The target is ribose 5-phosphate isomerase from Clostridium.

Target sequence (residues cited without a prefix): MFIKNDYEKIIEAICAIKGIREEELVKILEDKNCRYLMFFLMKKYNCLDVNRLNEDFYIKNKRIVTYGIKKAEEKLLINRDFRAMYFKTQKIIEQMK

Starting antibody Fv (heavy chain H:, light chain L:, each numbered sequentially): VH: EVQLQQSGAELVRAGSSVKMSCKASGYTFTDYPINWVKQRPGQGLEWIGYIYPENGETKYNEKFKGKTTLTVDKSSSTAYMQLRSLTSEDSAVYFCARGNRGLAPYRFRYWGQGTTLTVSS VL: DIQMTQTTSSLSASLGDRVTISCRASQDIDKLLNWYQQKPDGTVKLLIYYTYILQSGVPSRFSGSGSGTDYSLTISNLEQEDIATYFCQQYYSYPWTFGGGTKLEIK

In silico complex, binder last:
Amino acid sequence: MFIKNDYEKIIEAICAIKGIREEELVKILEDKNCRYLMFFLMKKYNCLDVNRLNEDFYIKNKRIVTYGIKKAEEKLLINRDFRAMYFKTQKIIEQMK
Amino acid sequence: EVQLQQSGAELVRAGSSVKMSCKASGYTFTDYPINWVKQRPGQGLEWIGYIYPENGETKYNEKFKGKTTLTVDKSSSTAYMQLRSLTSEDSAVYFCARGNRGLAPYRFRYWGQGTTLTVSS
Amino acid sequence: DIQMTQTTSSLSASLGDRVTISCRASQDIDKLLNWYQQKPDGTVKLLIYYTYILQSGVPSRFSGSGSGTDYSLTISNLEQEDIATYFCQQYYSYPWTFGGGTKLEIK
């Protein structure tokens, strides 16, 4: 089994919640809330890597990342469903220890 | 920048073994899997398998599992492929190719120049 | 194993043409398909992953499309440097398999 860091654990956890196979990981981009959560958690776990995001997801513009983090922060305050997704994802990440 | 430099052409006798190399540079060797691909004239490309250098973990195409052994030397940033019990069917160009870290080993972004193997009877 | 078929083994086209290369899978592969270019000197590079996403550094005249079992690579405004053999690769399931290749020549 490949040893995974926090960047990879975050992506895997989001895939698990959305029923996305590891081979299908680019499908994360099709759901705005998954994108926002991914960027936010990468910032939270100090594993935000713009070069790797470009390589893995074709995200070239760091403004997209910073915008997504701000939207996630807003949604954590006001959106119950987004908060539920955040806590469920965080729990899965912690189980991957 | 990122480069995969493969060892030179090999001419070997049927029944013997050969070990070819793929030296990586321009990136952190242990972060990315190395895939191996066989190309026979007119046969297209066949995926042989990959190895993760960090822990030596491998995945093989079952067709090649008894034929090949993939290894790495982390200190020299070099991946190796050994082919055993060689036959004329093993004559081909062999490529190493770097996958993406952990999440997309199936994306062969960087390729070596290939090593030509000729098996004589 | 999933068989990938490129029924056209070679194509001839003129500079500036729009060329489409086809690839068919023996089963639904859910867009889990890459395209590679092999130049005449043998060098290989990744062009497209996940059916339509352009690898960084690849010219925008390359595009990909498809779903289910049928996929294609399109090259618009064909240039001399596009002389190459093009391979599709599925990664839906192990073993990962390639098409037989389509050799593109310029008249």

All structures and binding outcomes here are computed, not measured.

## Design 1

H:Arg101 lies against the like-charged Arg52 and hydrogen-bonds to it through its backbone, while H:Gly102 grazes Phe2, Glu8 and Glu22. What does H:Arg101→Phe/H:Gly102→Pro do?

Result: Predicted binding is greatly reduced, and no reliable pose emerges. The contacts do not reveal which mutation is responsible.

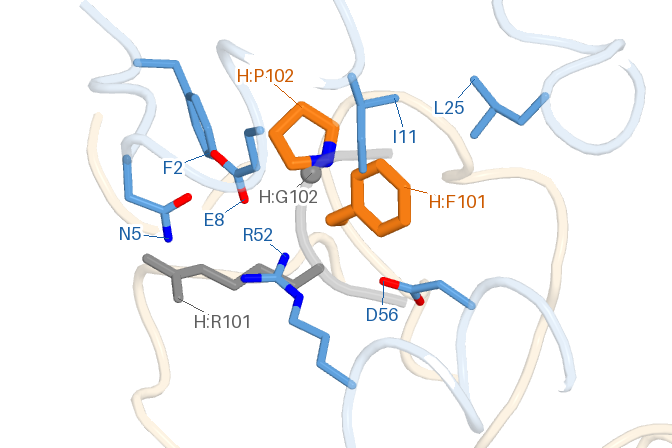
H:Arg101→Phe/H:Gly102→Pro near Phe2, Glu8 and Arg52, with old side chains gray, new ones orange and target residues blue. Only one of the repeated predictions is pictured each time, with dashes for its possible hydrogen bonds; only those that persist from model to model count as bonds in the text.

## Design 2

H:Arg98 forms a salt bridge with Glu55. How does H:Arg98→Lys fare?

Result: The modelled interface deteriorates sharply, with no dependable placement. Lysine keeps the charge, so arginine's shape may matter, perhaps in supporting the base of CDR-H3.

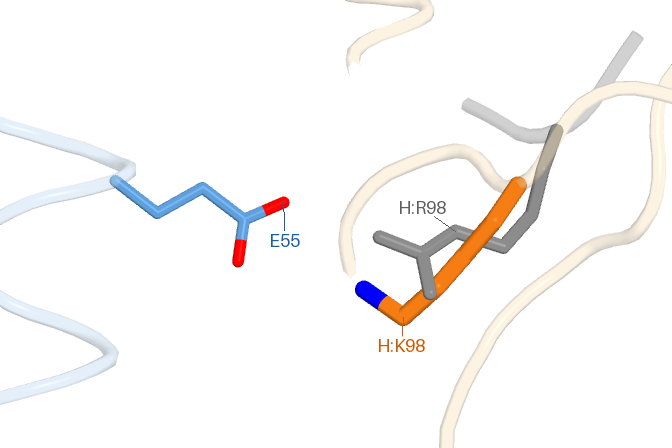
H:Arg98→Lys beside Glu55.

## Design 3

H:Asn55 hydrogen-bonds to the Met1 backbone, H:Gly102 makes only glancing contact, and H:Leu103 rests on Tyr7, Glu8, Ile11 and Leu25. L:Asp30 pairs with Lys27 but sits near Glu24. What follows from H:Asn55→Gln/H:Gly102→Pro/H:Leu103→Gly/L:Asp30→Ser?

Result: Predicted affinity rises, and this becomes the parent sequence. H:Pro102 packs against Phe2 and Glu8, and the H:Gly103 backbone bonds to Glu8, while H:Gln55 and L:Ser30 hardly reach the target. H:Arg101 trades its Arg52 contacts for a salt bridge with Glu22, and H:Arg98 loses its bridge to Glu55. Relief of like-charge repulsion may contribute, though no mutation can be credited individually.

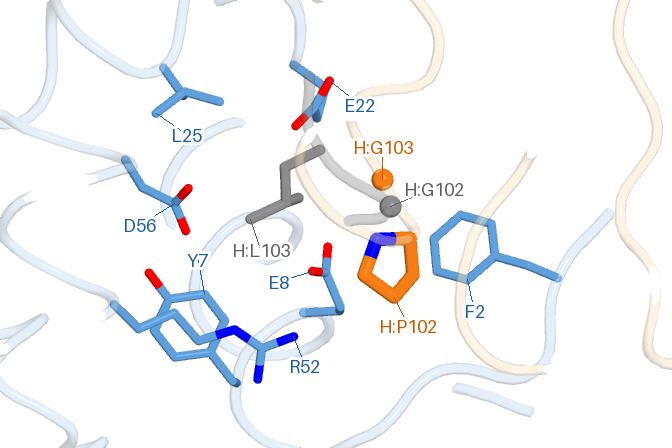
H:Leu103→Gly/H:Gly102→Pro among Phe2, Tyr7, Glu8 and Leu25.

## Design 4

H:Tyr32 brushes Arg52, L:Tyr50 lies on Val26, L:Leu54 meets Tyr58, and the L:Tyr92 backbone bonds to Arg21. What is the effect of H:Tyr32→Arg/L:Tyr50→Arg/L:Leu54→Gln/L:Tyr92→Arg?

Result: The combination is expected to hurt badly and yields no trustworthy pose. It may both spoil nonpolar packing and put positive charges near the target's arginines.

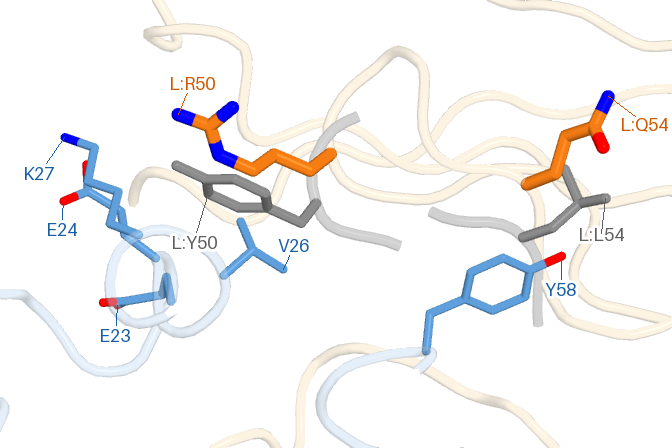
L:Tyr50→Arg/L:Leu54→Gln near Val26, Lys27 and Tyr58.

## Design 5

H:Arg101 now forms salt bridges with Glu8 and Glu22, and L:Tyr92 has its backbone bond to Arg21. How does H:Arg101→Phe/L:Tyr92→Glu compare with the parent sequence?

Result: Predicted affinity falls steeply, leaving the pose uncertain. Losing the salt bridges or the tyrosine ring could be the cause, but the two are not separated.

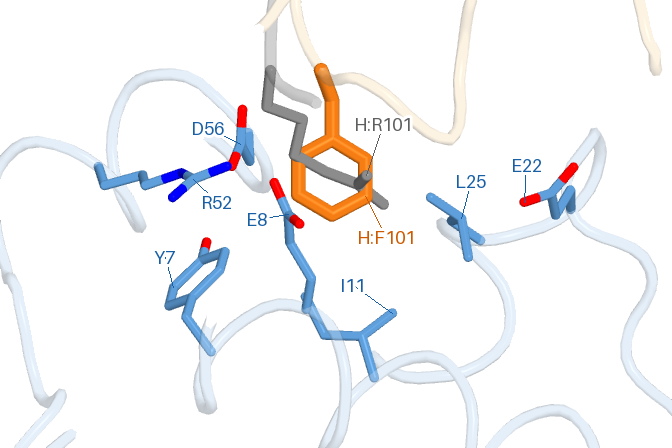
H:Arg101→Phe among Glu8, Ile11, Glu22 and Leu25.

## Design 6

H:Tyr52 sits against Phe2, and L:Leu32 against Glu23 and Glu24. What happens with H:Tyr52→Leu/L:Leu32→Ile?

Result: The pair is predicted to weaken binding. Both new residues keep the same partners, but H:Arg101 and H:Tyr106 lose their bonds to the Glu22 side chain, and L:Leu54 leaves Tyr58. Altered side-chain shapes may shift the fit across the interface.

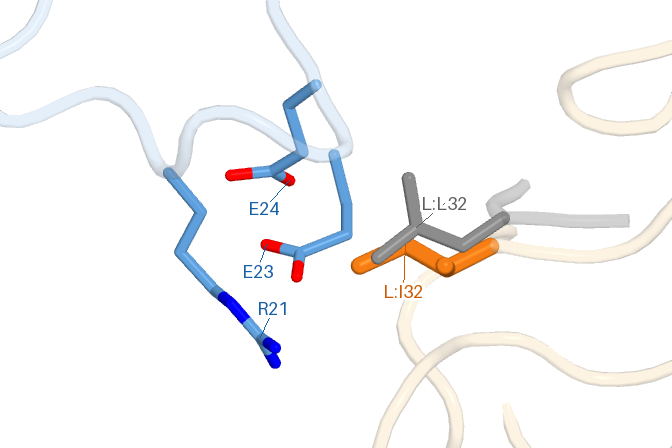
L:Leu32→Ile beside Arg21, Glu23 and Glu24.

## Design 7

H:Arg101 bridges Glu8 and Glu22, and H:Gly103 bonds to Glu8 through its backbone. What does H:Arg101→Phe/H:Gly103→Leu do?

Result: Predicted binding is improved, giving a new parent sequence. H:Phe101 nestles against Ile11, Leu25 and Asp56, while the restored H:Leu103 covers Glu8, Ile11, Glu12 and Glu22. Burying nonpolar helix surface probably outweighs the lost salt bridges.

Context matters, however. This CDR-H3 is identical to that of Design 1, and only H:Gln55 and L:Ser30 distinguish the two designs. Their slight contacts do not explain the reversal.

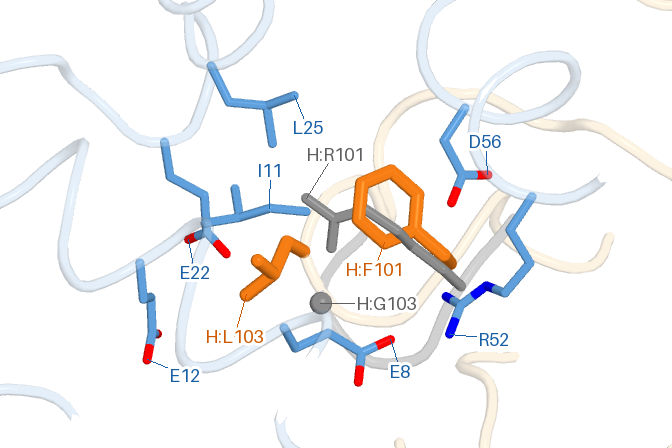
H:Arg101→Phe/H:Gly103→Leu among Glu8, Ile11, Glu12 and Leu25.

## Design 8

L:Ile53 contacts Val26 and Tyr58. What comes of L:Ile53→Leu?

Result: Predicted binding is essentially unchanged, and the parent sequence stays. Leucine reaches the same residues, although L:Tyr49 loses a hydrogen bond to the Asp56 backbone. This spot seems to accept either branched nonpolar side chain.

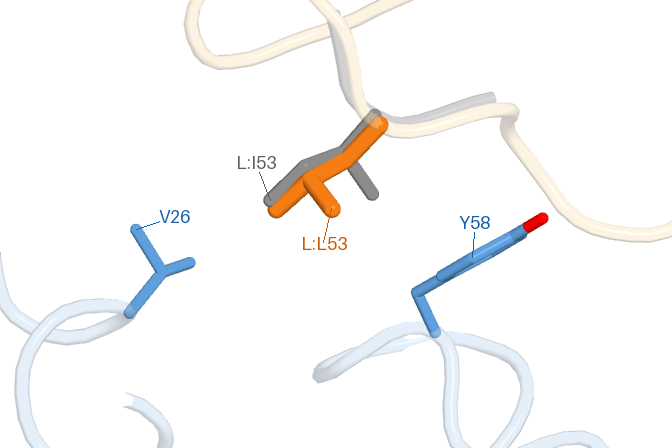
L:Ile53→Leu beside Val26 and Tyr58.

## Design 9

L:Tyr91 leans on Glu23. How does L:Tyr91→Glu fare?

Result: The modelled interface deteriorates severely. The antibody adopts a different pose, in which L:Glu91 pairs with Lys43. Placing a carboxylate where a ring met Glu23 probably makes the original site repulsive.

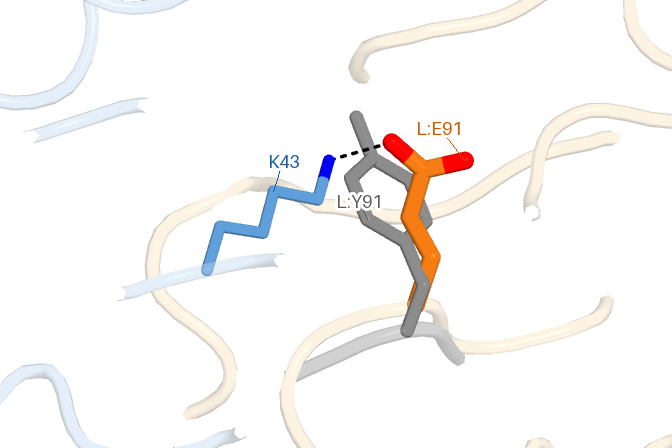
L:Tyr91→Glu with Lys43.

## Design 10

H:Pro102 touches Phe2 and Glu8, and L:Leu54 touches Tyr58. What is the effect of H:Pro102→Phe/L:Leu54→Trp?

Result: These mutations are predicted to strengthen binding and are carried forward. H:Phe102 spreads over Met1, Ile3 and Glu8, L:Trp54 lies against Tyr58, and H:Glu54 gains a salt bridge with Lys4. The larger rings plausibly bury more nonpolar surface, though their separate contributions are unknown.

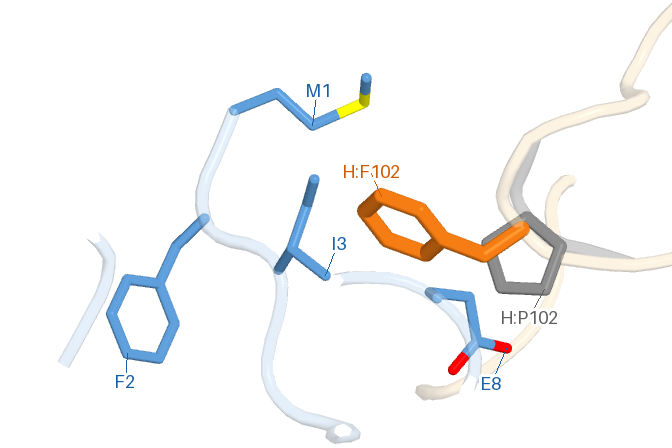
H:Pro102→Phe among Met1, Phe2, Ile3 and Glu8.

## Design 11

H:Glu54 pairs with Lys4, H:Asn100 skims Glu55 and Asp56, H:Phe101 contacts Tyr7, Ile11, Leu25 and Asp56, and L:Tyr50 rests on Val26. What follows from H:Glu54→Tyr/H:Asn100→Tyr/H:Phe101→His/L:Tyr50→Phe?

Result: Predicted binding is drastically reduced, with no credible pose. Possible causes include the lost salt bridge, crowding at H:100 and a more polar ring against Ile11 and Leu25.

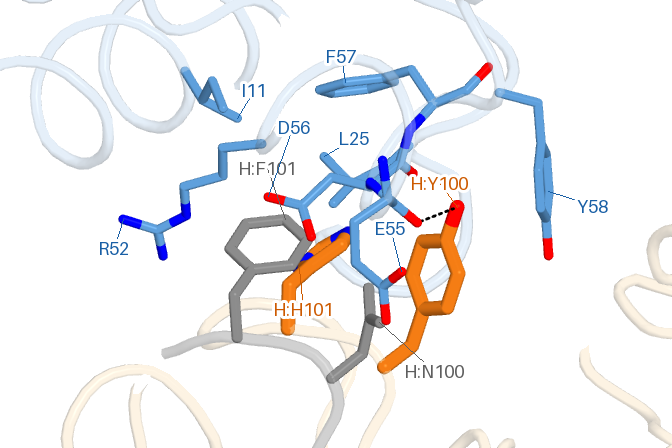
H:Phe101→His/H:Asn100→Tyr near Ile11, Leu25, Glu55 and Asp56.

## Design 12

H:Asn100 only lightly touches Glu55 and Asp56. What happens with H:Asn100→Gly alone?

Result: Predicted affinity falls sharply, and the model finds no convincing placement. Such light contact hardly explains the loss. Glycine may loosen CDR-H3, and it cannot make the side-chain hydrogen bond to Asp56 available to asparagine.

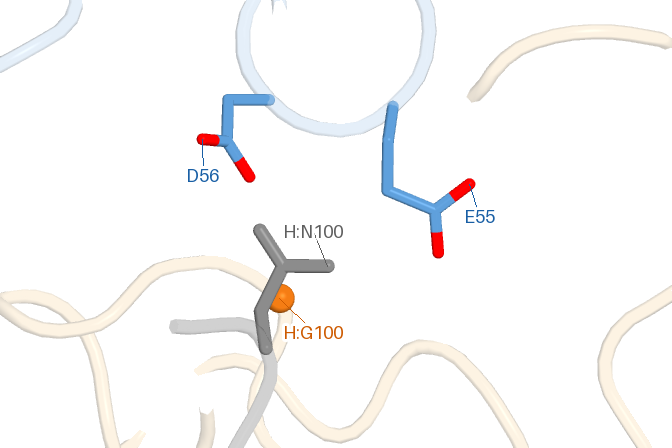
H:Asn100→Gly beside Glu55 and Asp56.

## Design 13

H:Pro105 has no consistent target contact, H:Arg109 forms a salt bridge with Glu55, L:Trp54 meets Tyr58, and the L:Tyr92 backbone bonds to Arg21. How does H:Pro105→Tyr/H:Arg109→Tyr/L:Trp54→Phe/L:Tyr92→Gln fare?

Result: The set is expected to hurt greatly, and the pose is unresolved. Removing both a salt bridge and a proline that may shape the loop could account for this. L:Tyr92 is also replaced in Designs 4 and 5, but never alone, so its role remains uncertain.

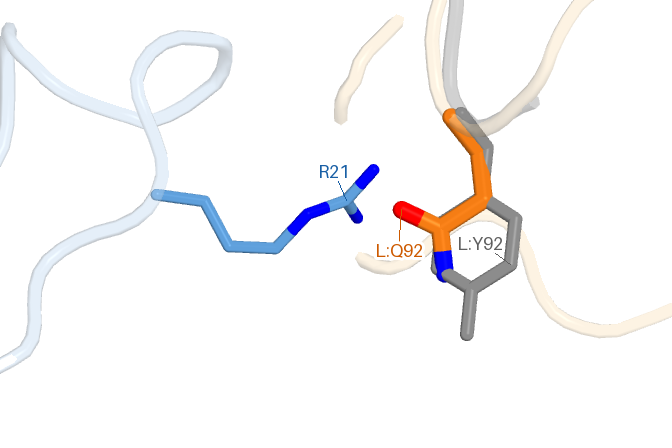
L:Tyr92→Gln beside Arg21.

## Design 14

H:Arg107 hydrogen-bonds to the Asp56 backbone, and H:Arg109 pairs with Glu55. What does H:Arg107→His/H:Arg109→Asn do?

Result: The modelled interface deteriorates markedly as the antibody moves to another pose. H:His107 bonds to the Ala16 backbone and touches Ile17, while H:Asn109 finds no lasting partner. The acidic Glu55–Asp56 patch probably needs long, positive side chains opposite it.

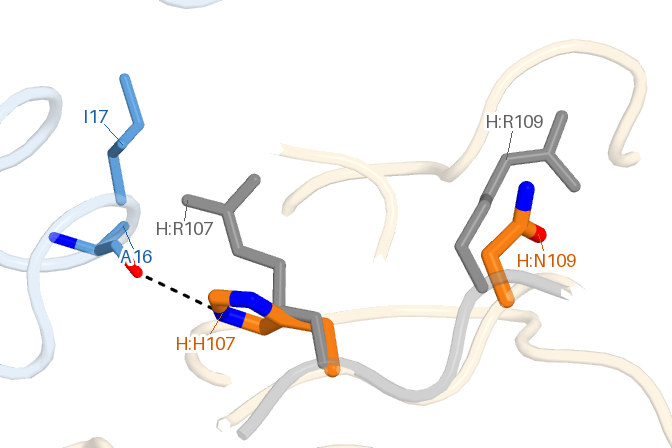
H:Arg107→His/H:Arg109→Asn with Ala16 and Ile17.

## Design 15

H:Tyr52 lies on Met1, while the framework residue L:Tyr49 contacts Val26 and hydrogen-bonds to the Asp56 backbone. What comes of H:Tyr52→Trp/L:Tyr49→Ile?

Result: The pair is predicted to weaken binding substantially, and no pose is well supported. Isoleucine lacks the tyrosine's ring and hydroxyl, and tryptophan may fit poorly at the target's N-terminus. Either could be responsible.

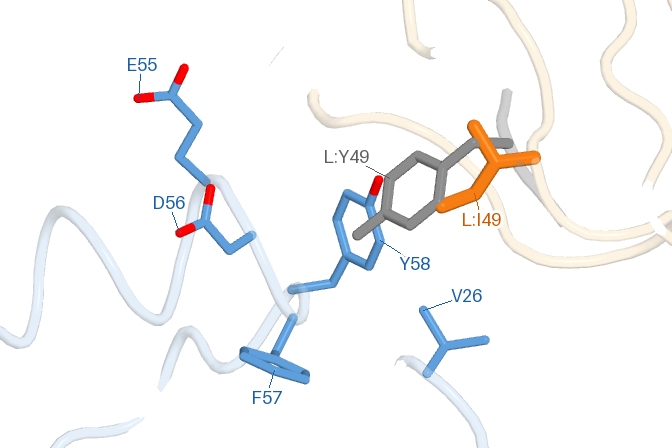
L:Tyr49→Ile near Val26, Asp56 and Tyr58.

## Design 16

H:Tyr106 packs against Glu22 and Glu23 and hydrogen-bonds to the Glu22 backbone. What is the effect of H:Tyr106→Phe?

Result: Predicted affinity rises, and the mutation is kept. Phenylalanine retains both packing contacts without the hydrogen bond. The ring seems to be what matters, and the hydroxyl's bond may not repay the cost of shedding water.

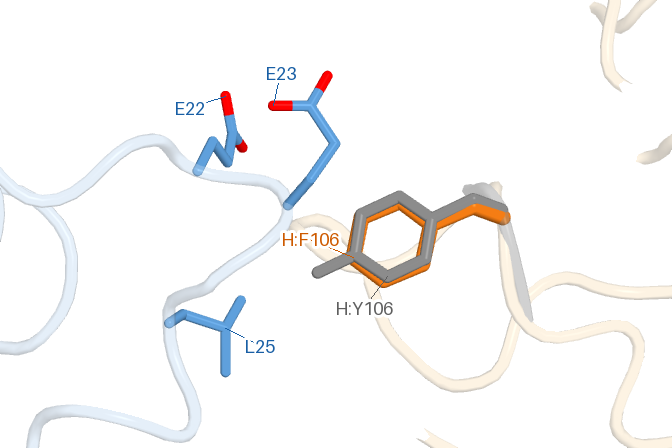
H:Tyr106→Phe near Glu22, Glu23 and Leu25.

## What the predictions favor

Design 16 is the best overall, with a confidently modelled interface and predicted binding far better than at the start. It carries H:Asn55→Gln/H:Arg101→Phe/H:Gly102→Phe/H:Tyr106→Phe/L:Asp30→Ser/L:Leu54→Trp.

Final sequence: VH: EVQLQQSGAELVRAGSSVKMSCKASGYTFTDYPINWVKQRPGQGLEWIGYIYPEQGETKYNEKFKGKTTLTVDKSSSTAYMQLRSLTSEDSAVYFCARGNFFLAPFRFRYWGQGTTLTVSS VL: DIQMTQTTSSLSASLGDRVTISCRASQDISKLLNWYQQKPDGTVKLLIYYTYIWQSGVPSRFSGSGSGTDYSLTISNLEQEDIATYFCQQYYSYPWTFGGGTKLEIK

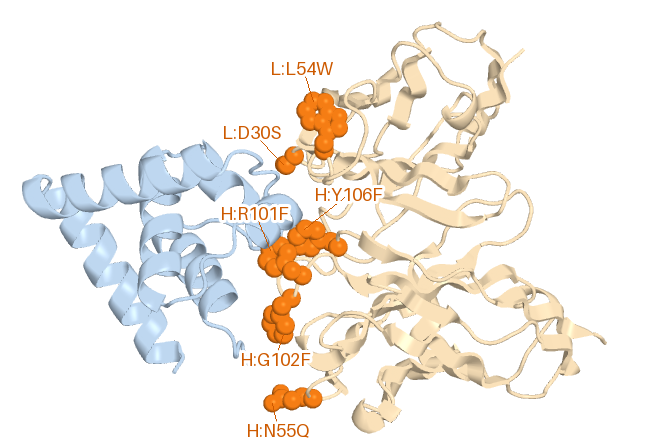
The whole final complex, with the target pale blue, the binder pale orange and side chains that differ from the start as orange spheres.

The predictions favor a hydrophobic CDR-H3 tip, with H:Phe101 on Tyr7, Ile11 and Leu25, H:Phe102 on Met1 and Ile3, and H:Leu103 on Glu8 and Ile11. The acidic Glu22–Glu24 stretch is covered by uncharged side chains: H:Phe106, L:Tyr91 and L:Leu32. Val26 and Tyr58 suit aromatic or branched nonpolar partners, supplied by L:Tyr49, L:Tyr50, L:Ile53 (or leucine) and L:Trp54.

Polar contacts flank this packing. Glu55 and Asp56 take hydrogen bonds and positive charge from H:Asn100, H:Arg107 and H:Arg109, assisted by L:Gln55 and L:Ser56, while Lys4 pairs with H:Asp31 and H:Glu54.

The predictions argue against an acid at L:91, glycine at H:100, lysine at H:98, and removing H:Arg107 and H:Arg109 together. More tentatively, since they change only alongside other residues, they favor keeping the tyrosines at H:52, L:49, L:50 and L:92.